An arginine on a strand of a Pseudonocardia monooxygenase offers a positive charge to anything that docks beside it. Around it, strands, a helical stretch and loops present a mixture of acidic and hydrophobic side chains. This surface is the target, and the binder is a nanobody.

Target sequence: MTSTQKPQFGAATASSNMCGVTLMNNQIGYIVADILRGKEGVTVEEFPSMIRVDAKNVLIFDFDEITDIVGSEFDQTDFEEIMSTHYGRMVHFDDRTMLFANPEDAAEYIDFDLRPVD

Starting nanobody: QVQLQESGGGLVQPGGSLRLSCAASGRTFSTDLMSWFRQAPGKEREFVAVAFWDGIVLFYADSVQGRFTVSRDDAKNTVYLQMNSLKPEDTAVYYCAIGEIKSTKLRFKYWGQGTQVTVSA

Here is the predicted structure of the unmutated complex.
């Protein structure tokens, strides 16, 4: 965050290929953040009161991966307890939550037949 | 528990307009996907639009692109299908459905009863 350029009226300059969450800075929040830090295009910033996680295009919270590391089942309810805020389009799958910078990109992760019926 | 109810169908002349409503009850669907489908007599059901429940559209069918618009009324938990420039080929029973994603497949678990749209001179 540079001090030399700050958008004053710029929703347009804030339109980006980024999405992200703010996580609670508790034990589970740090574990989730550490898992995500290893992913391509993901940045994690730790503050005294919260954890910011930002990603290019898509951010994936894989509940099986988190469960394996936490050592107990982690599901959508647990995710909602550690997530304070987000930006981007959130889509719930049965085994993960995905966050998209551009909502139309969700279609690439959903397997359904949209081809015209002949 | 979960219930969907379509309304707004009717008889309209070619070139006319109708607005269909899909009212949902039973739970919050704020992150769910929905679709409008239609089924003409003697034909298989086809999708019309796939959208998030808040009205952001992923796809329209090619046959309705530019003529139909999905929108949302946050206060009423209702999604609309605005149908403009209607053609006789648009005659069908229109359904709304709410889907869930299992693994990576979108499945439409909840369906409304349907509303008839007839476009005839």
């Amino acid at each position: 965050m540079t001090s030399t350029q700050k958008p004053q009226f710029g929703a347009a300059t804030a339109s980006s290929n980024m999405c992200g969450v703010t996580l609670m800075n508790n034990q589970i929040g740090y574990i989730v953040a550490d898992i995500l830090r290893g992913k391509e295009g993901v940045t994690v910033e730790e503050f005294p009161s919260m954890i910011r996680v930002d990603a290019k295009n898509v951010l994936i919270f894989d509940f099986d991966e988190i469960t394996d590391i936490v050592g107990s089942e982690f599901d959508q309810t647990d995710f909602e307890e550690i997530m304070s805020t987000h930006y981007g389009r959130m889509v719930h799958f049965d085994d993960r939550t995905m966050l998209f910078a551009n909502p139309e990109d969700a279609a690439e992760y959903i397997d359904f037949d949209l081809r015209p019926v002949d | 528990q979960v219930q969907l109810q379509e309304s707004g169908g009717g008889l309209v002349q070619p070139g006319g307009s109708l607005r269909l409503s899909c009212a949902a009850s039973g739970r919050t669907f704020s992150t769910d996907l929905m679709s409008w489908f239609r089924q003409a007599p003697g034909k298989e059901r086809e999708f019309v639009a796939v959208a998030f429940w808040d009205g952001i559209v992923l796809f329209y069918a090619d046959s309705v692109q530019g003529r139909f618009t999905v929108s949302r009324d946050d206060a009423k938990n209702t999604v609309y299908l605005q149908m403009n420039s209607l053609k006789p080929e648009d005659t069908a029973v229109y359904y709304c459905a709410i889907g869930e994603i299992k693994s990576t497949k979108l499945r439409f678990k909840y369906w409304g009863q349907g509303t008839q749209v007839t476009v005839s001179a």

Every structure here, and every gain or loss, is computed rather than measured. Residues are numbered sequentially along each chain, not by an antibody scheme.

At the start, the nanobody's CDR1 loop touches target His92, CDR2 reaches from target Arg89 to Leu114, and CDR3 lies against the target loops carrying Asp94 and Asp111. Each candidate makes a change to the reference, meaning the best design so far.

## Candidate 1: Ile56Glu

Ile56Glu, in CDR2, ranks lower than the starting design. The isoleucine rests against target Pro103, whereas the glutamate variant cannot be placed reliably. A charged side chain is probably a poor partner for the nonpolar proline ring.

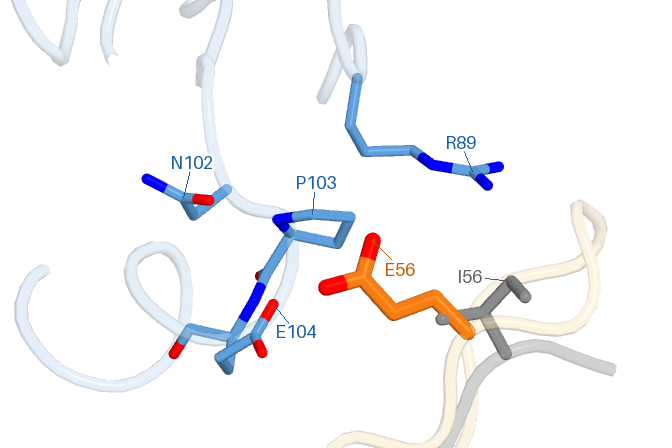
Ile56Glu overlaid on the reference pose, with the old side chain gray, the new one orange, and target Arg89, Asn102, Pro103 and Glu104 blue. The close-ups each come from a single predicted structure, whose polar contacts are dashed; the text goes by what most predictions agree on, which may be fewer bonds.

## Candidate 2: Leu58Phe

Leu58Phe is inferior by the score. This CDR2 leucine lies against Glu104 in the target's helix, and no dependable pose emerges with phenylalanine. The larger, rigid ring may be hard to accommodate there.

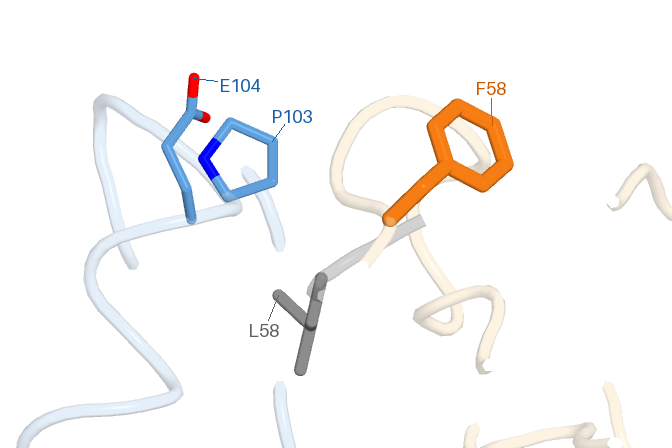
Leu58Phe overlaid on the reference pose, beside target Pro103 and Glu104.

## Candidate 3: Phe52Gln

Phe52Gln gives a better predicted binder and becomes the reference. The CDR2 phenylalanine sits against target Arg89, Val91 and Pro103. Glutamine instead forms hydrogen bonds with Arg89 and the backbone of Met90, suggesting that this strand is better served by a polar partner than by an aromatic cover.

The pose also shifts. Binder Phe47 gains contact with target Phe112, binder Ile56 with Arg89, and binder Leu58 with Pro103, while binder Phe59 leaves Leu114. Some of the benefit may come from this resettling.

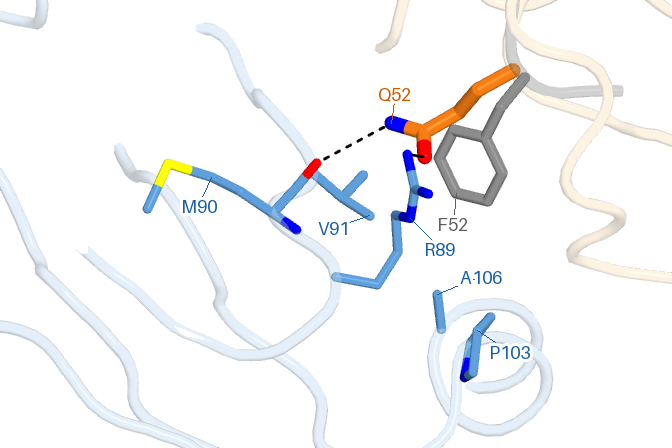
Phe52Gln with target Arg89, Met90, Val91, Pro103 and Ala106.

## Candidate 4: Thr104Asn

Thr104Asn, in CDR3, is computed to be favorable and is carried forward. Both residues make a backbone-to-backbone hydrogen bond with target Asp111, but asparagine adds a hydrogen bond to target Arg96. Its amide oxygen is a natural acceptor for arginine, which may account for part of the gain.

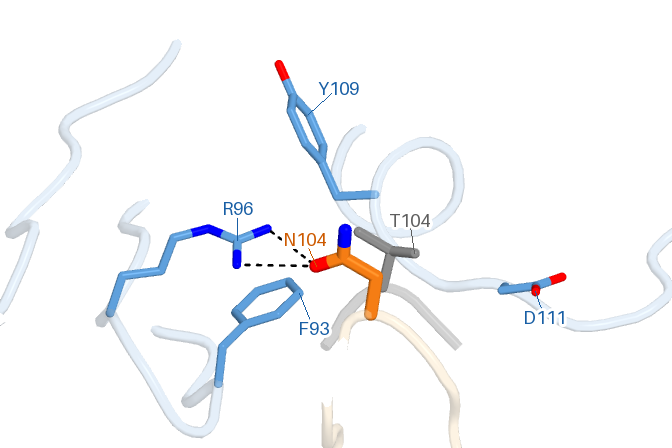
Thr104Asn with target Phe93, Arg96, Tyr109 and Asp111.

## Candidate 5: Lys105Leu

With Lys105Leu, the design ranks far lower. The CDR3 lysine leans on target Asp111, and the leucine variant has no trustworthy placement. Even without a salt bridge, a positive side chain plausibly suits this acidic neighbor better than a hydrocarbon does.

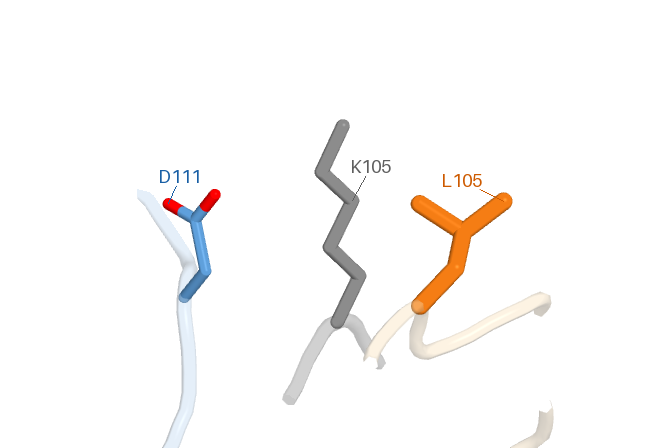
Lys105Leu overlaid on the reference pose, next to target Asp111.

## Candidate 6: Thr31Gln

Thr31Gln is superior by the score and joins the reference. The CDR1 threonine, hydrogen-bonded to target His92 in the starting design, by now only rests against it. Glutamine both touches the histidine and forms a hydrogen bond with it, perhaps because its longer side chain reaches more easily in the current pose.

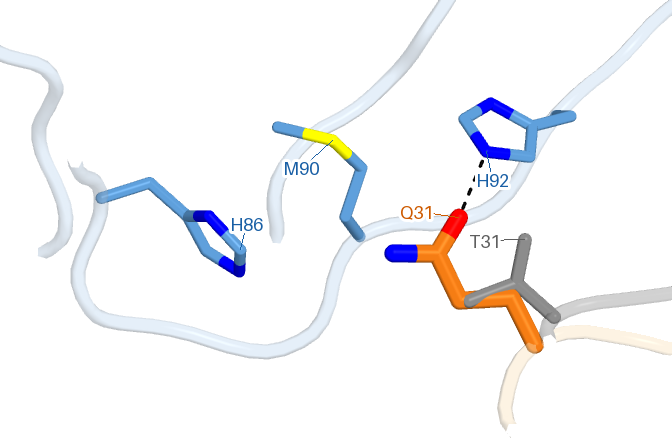
Thr31Gln with target His86, Met90 and His92.

## Candidate 7: Ile101Leu

Ile101Leu makes a far poorer predicted binder. Either CDR3 residue contacts target Phe93 and Ile110 and shares a backbone hydrogen bond with Asp94. The losses appear elsewhere: binder Gln31 no longer nestles against target His92, nor binder Lys102 against Asp94. Moving the side chain's branch point may disturb the surrounding fit, even though size and hydrophobicity are preserved.

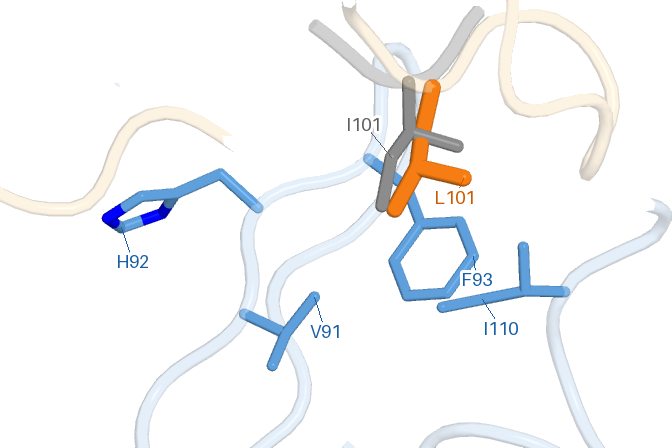
Ile101Leu with target Val91, His92, Phe93 and Ile110.

## Candidate 8: Lys105Leu

Lys105Leu, now made in the reference containing Gln31, is again computed to be strongly unfavorable. Here the lysine only grazes target Asp111, yet replacing it leaves the pose uncertain. So faint a contact does not explain so large a drop.

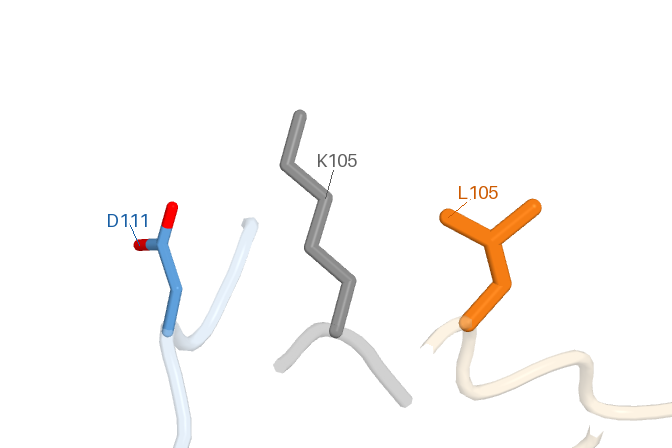
Lys105Leu superimposed on the current reference pose, with target Asp111.

## Candidate 9: Asn104Ser

Asn104Ser ranks lower, so asparagine stays. Serine retains both the hydrogen bond to target Arg96 and the backbone bond to Asp111. The contacts do not explain the difference, and reaching Arg96 is evidently not the whole story at this position.

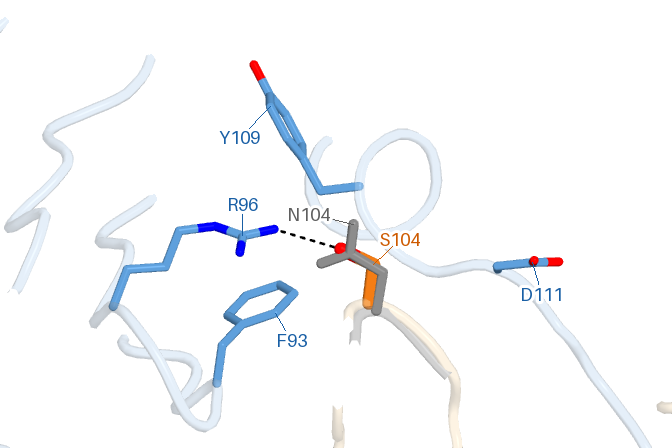
Asn104Ser with target Phe93, Arg96, Tyr109 and Asp111.

## Candidate 10: Phe59Asn

Phe59Asn is far inferior by the score. In the reference, this CDR2 ring lies against target Ala107 and Phe112; with asparagine, the complex cannot be modelled with confidence. A small polar amide probably cannot replace the ring's broad contact with two nonpolar residues.

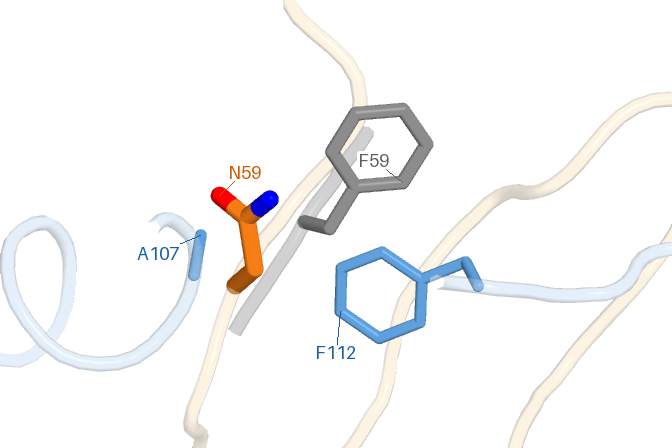
Phe59Asn with target Ala107 and Phe112.

## Candidate 11: Asn104Ile

Asn104Ile yields a much poorer predicted binder. Asparagine bonds to target Arg96 and, through its backbone, to Asp111, while the isoleucine variant finds no convincing pose. Isoleucine's side chain cannot form hydrogen bonds. Like the original threonine, it also branches close to the backbone, which may not suit this part of CDR3.

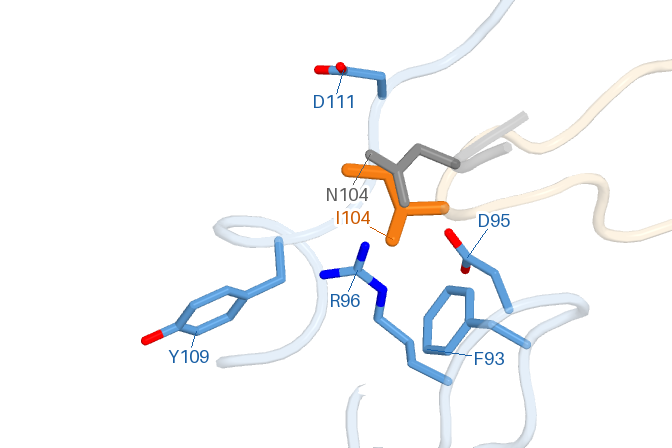
Asn104Ile with target Phe93, Asp95, Arg96, Tyr109 and Asp111.

## Candidate 12: Ile101Ala

Ile101Ala ranks far below the reference. Alanine keeps the contact with target Phe93 and the backbone bond to Asp94, but no longer reaches Ile110.

The nanobody shifts, separating its Gln31 from target His92 and its Phe47 from Leu114. New contacts from binder Phe37, Phe47 and Gln52 to target Phe112, Phe9 and His92, respectively, do not compensate. Together with the leucine result, this suggests that isoleucine's shape helps position the wider interface.

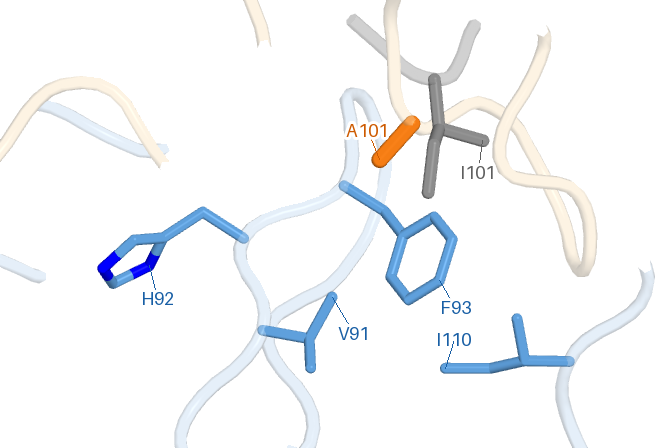
Ile101Ala with target Val91, His92, Phe93 and Ile110.

## Candidate 13: Asp54Ser

Asp54Ser is computed to be highly unfavorable. The CDR2 aspartate forms a salt bridge with target Arg89, and the serine variant has no reliable docking arrangement. Serine is shorter and neutral, so the loss of charge pairing is the likely cause.

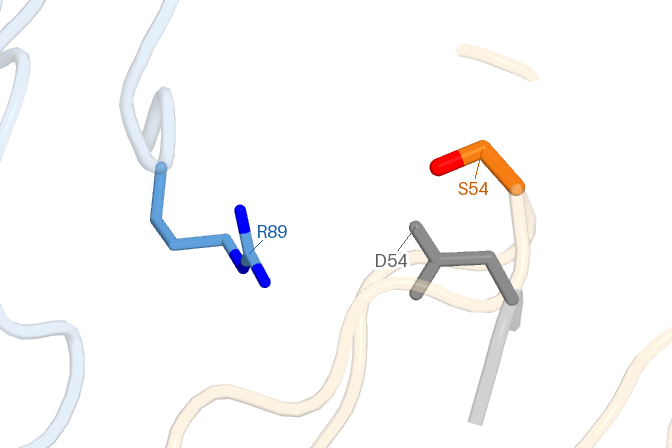
Asp54Ser with target Arg89.

## Candidate 14: Phe59Tyr

By the score, Phe59Tyr is inferior to the reference. Tyrosine stays against target Phe112 but gives up Ala107, while binder Leu58 picks up a contact with target Val91. The added hydroxyl may keep the ring from settling against both of its nonpolar partners.

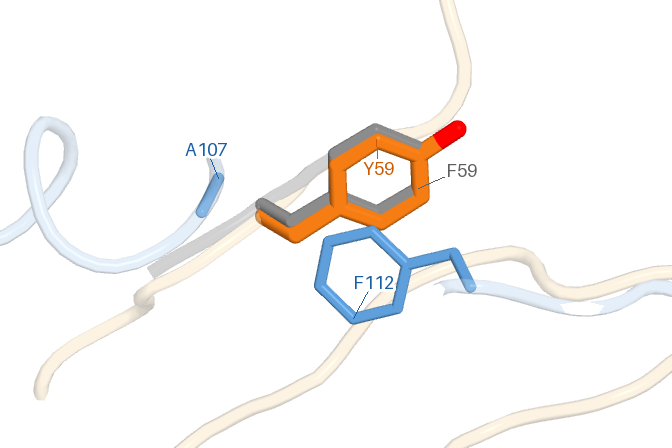
Phe59Tyr with target Ala107 and Phe112.

## Candidate 15: Leu106Phe

Leu106Phe ranks much lower. The CDR3 leucine fits against target Ile110 and Phe112, and with phenylalanine the binder's placement becomes doubtful. Both side chains are hydrophobic, so the trouble is more likely bulk or shape.

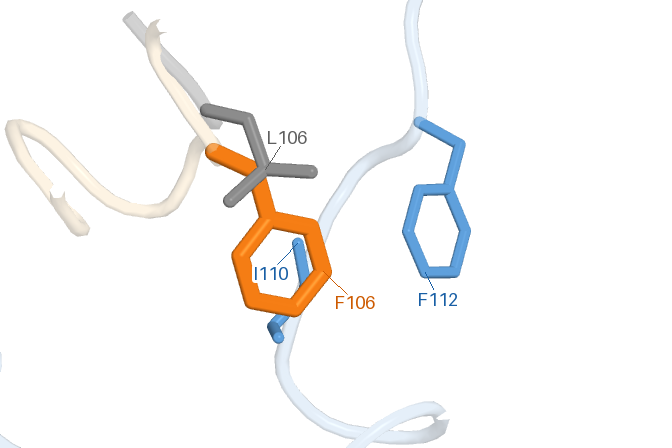
Leu106Phe overlaid on the reference pose, beside target Ile110 and Phe112.

## Candidate 16: Phe59Leu

Phe59Leu produces a far poorer predicted binder. Leucine still touches target Ala107 and Phe112, but binder Phe47 loses Phe112 and binder Lys102 loses Asp94. Since tyrosine costs less than either leucine or asparagine, an aromatic ring appears to matter here beyond hydrophobicity alone.

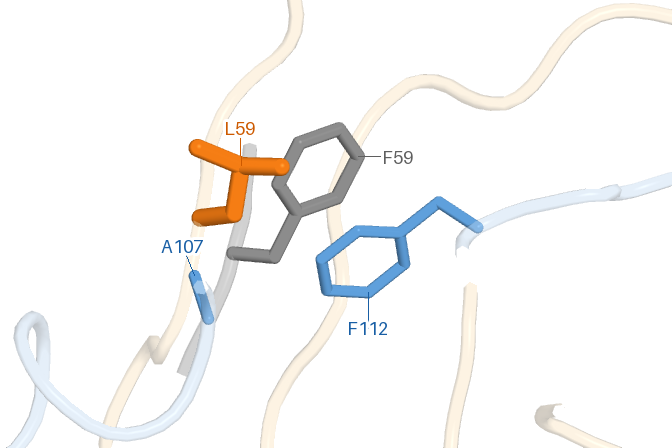
Phe59Leu with target Ala107 and Phe112.

## What the predictions favor

The best design is candidate 6, carrying Thr31Gln/Phe52Gln/Thr104Asn. It ranks far higher than the start, and its interface is predicted with moderate confidence.

Final nanobody: QVQLQESGGGLVQPGGSLRLSCAASGRTFSQDLMSWFRQAPGKEREFVAVAQWDGIVLFYADSVQGRFTVSRDDAKNTVYLQMNSLKPEDTAVYYCAIGEIKSNKLRFKYWGQGTQVTVSA

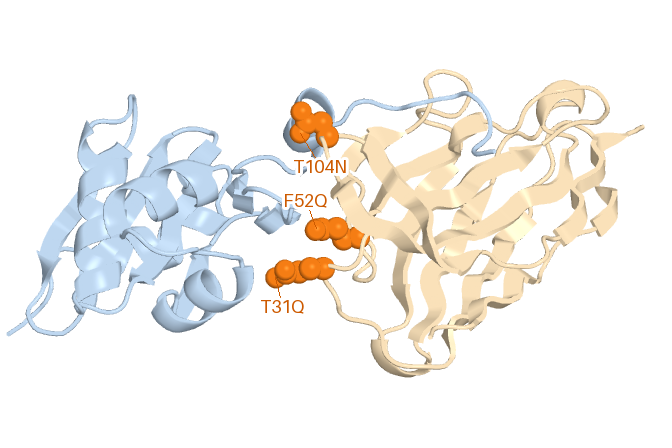
The final complex, with the target pale blue, the binder pale orange and the side chains that differ from the start as orange spheres.

Along the target's strands, the predictions favor polar partners. Binder Gln31 bonds to target His92, Gln52 to Arg89 and the Met90 backbone, and Asn104 to Arg96, while the negative charge of binder Asp54 pairs with Arg89. CDR3 adds backbone hydrogen bonds to target Asp94 and Asp111.

On the nonpolar surface, they favor particular shapes: isoleucine at binder position 101 against target Phe93 and Ile110, phenylalanine at 59 against Ala107 and Phe112, and leucine at 106 against Ile110 and Phe112. Binder Ile56 and Leu58 cover target Pro103, and framework Phe47 meets Phe112 and Leu114.

The predictions argue against glutamate at binder position 56, phenylalanine at 58 or 106, and trading the charges at 54 and 105 for serine and leucine, respectively. At 104, serine, threonine and isoleucine all trail asparagine. Even conservative swaps at 59 and 101 are disfavored, so this target appears to want a close match in shape as well as in chemistry.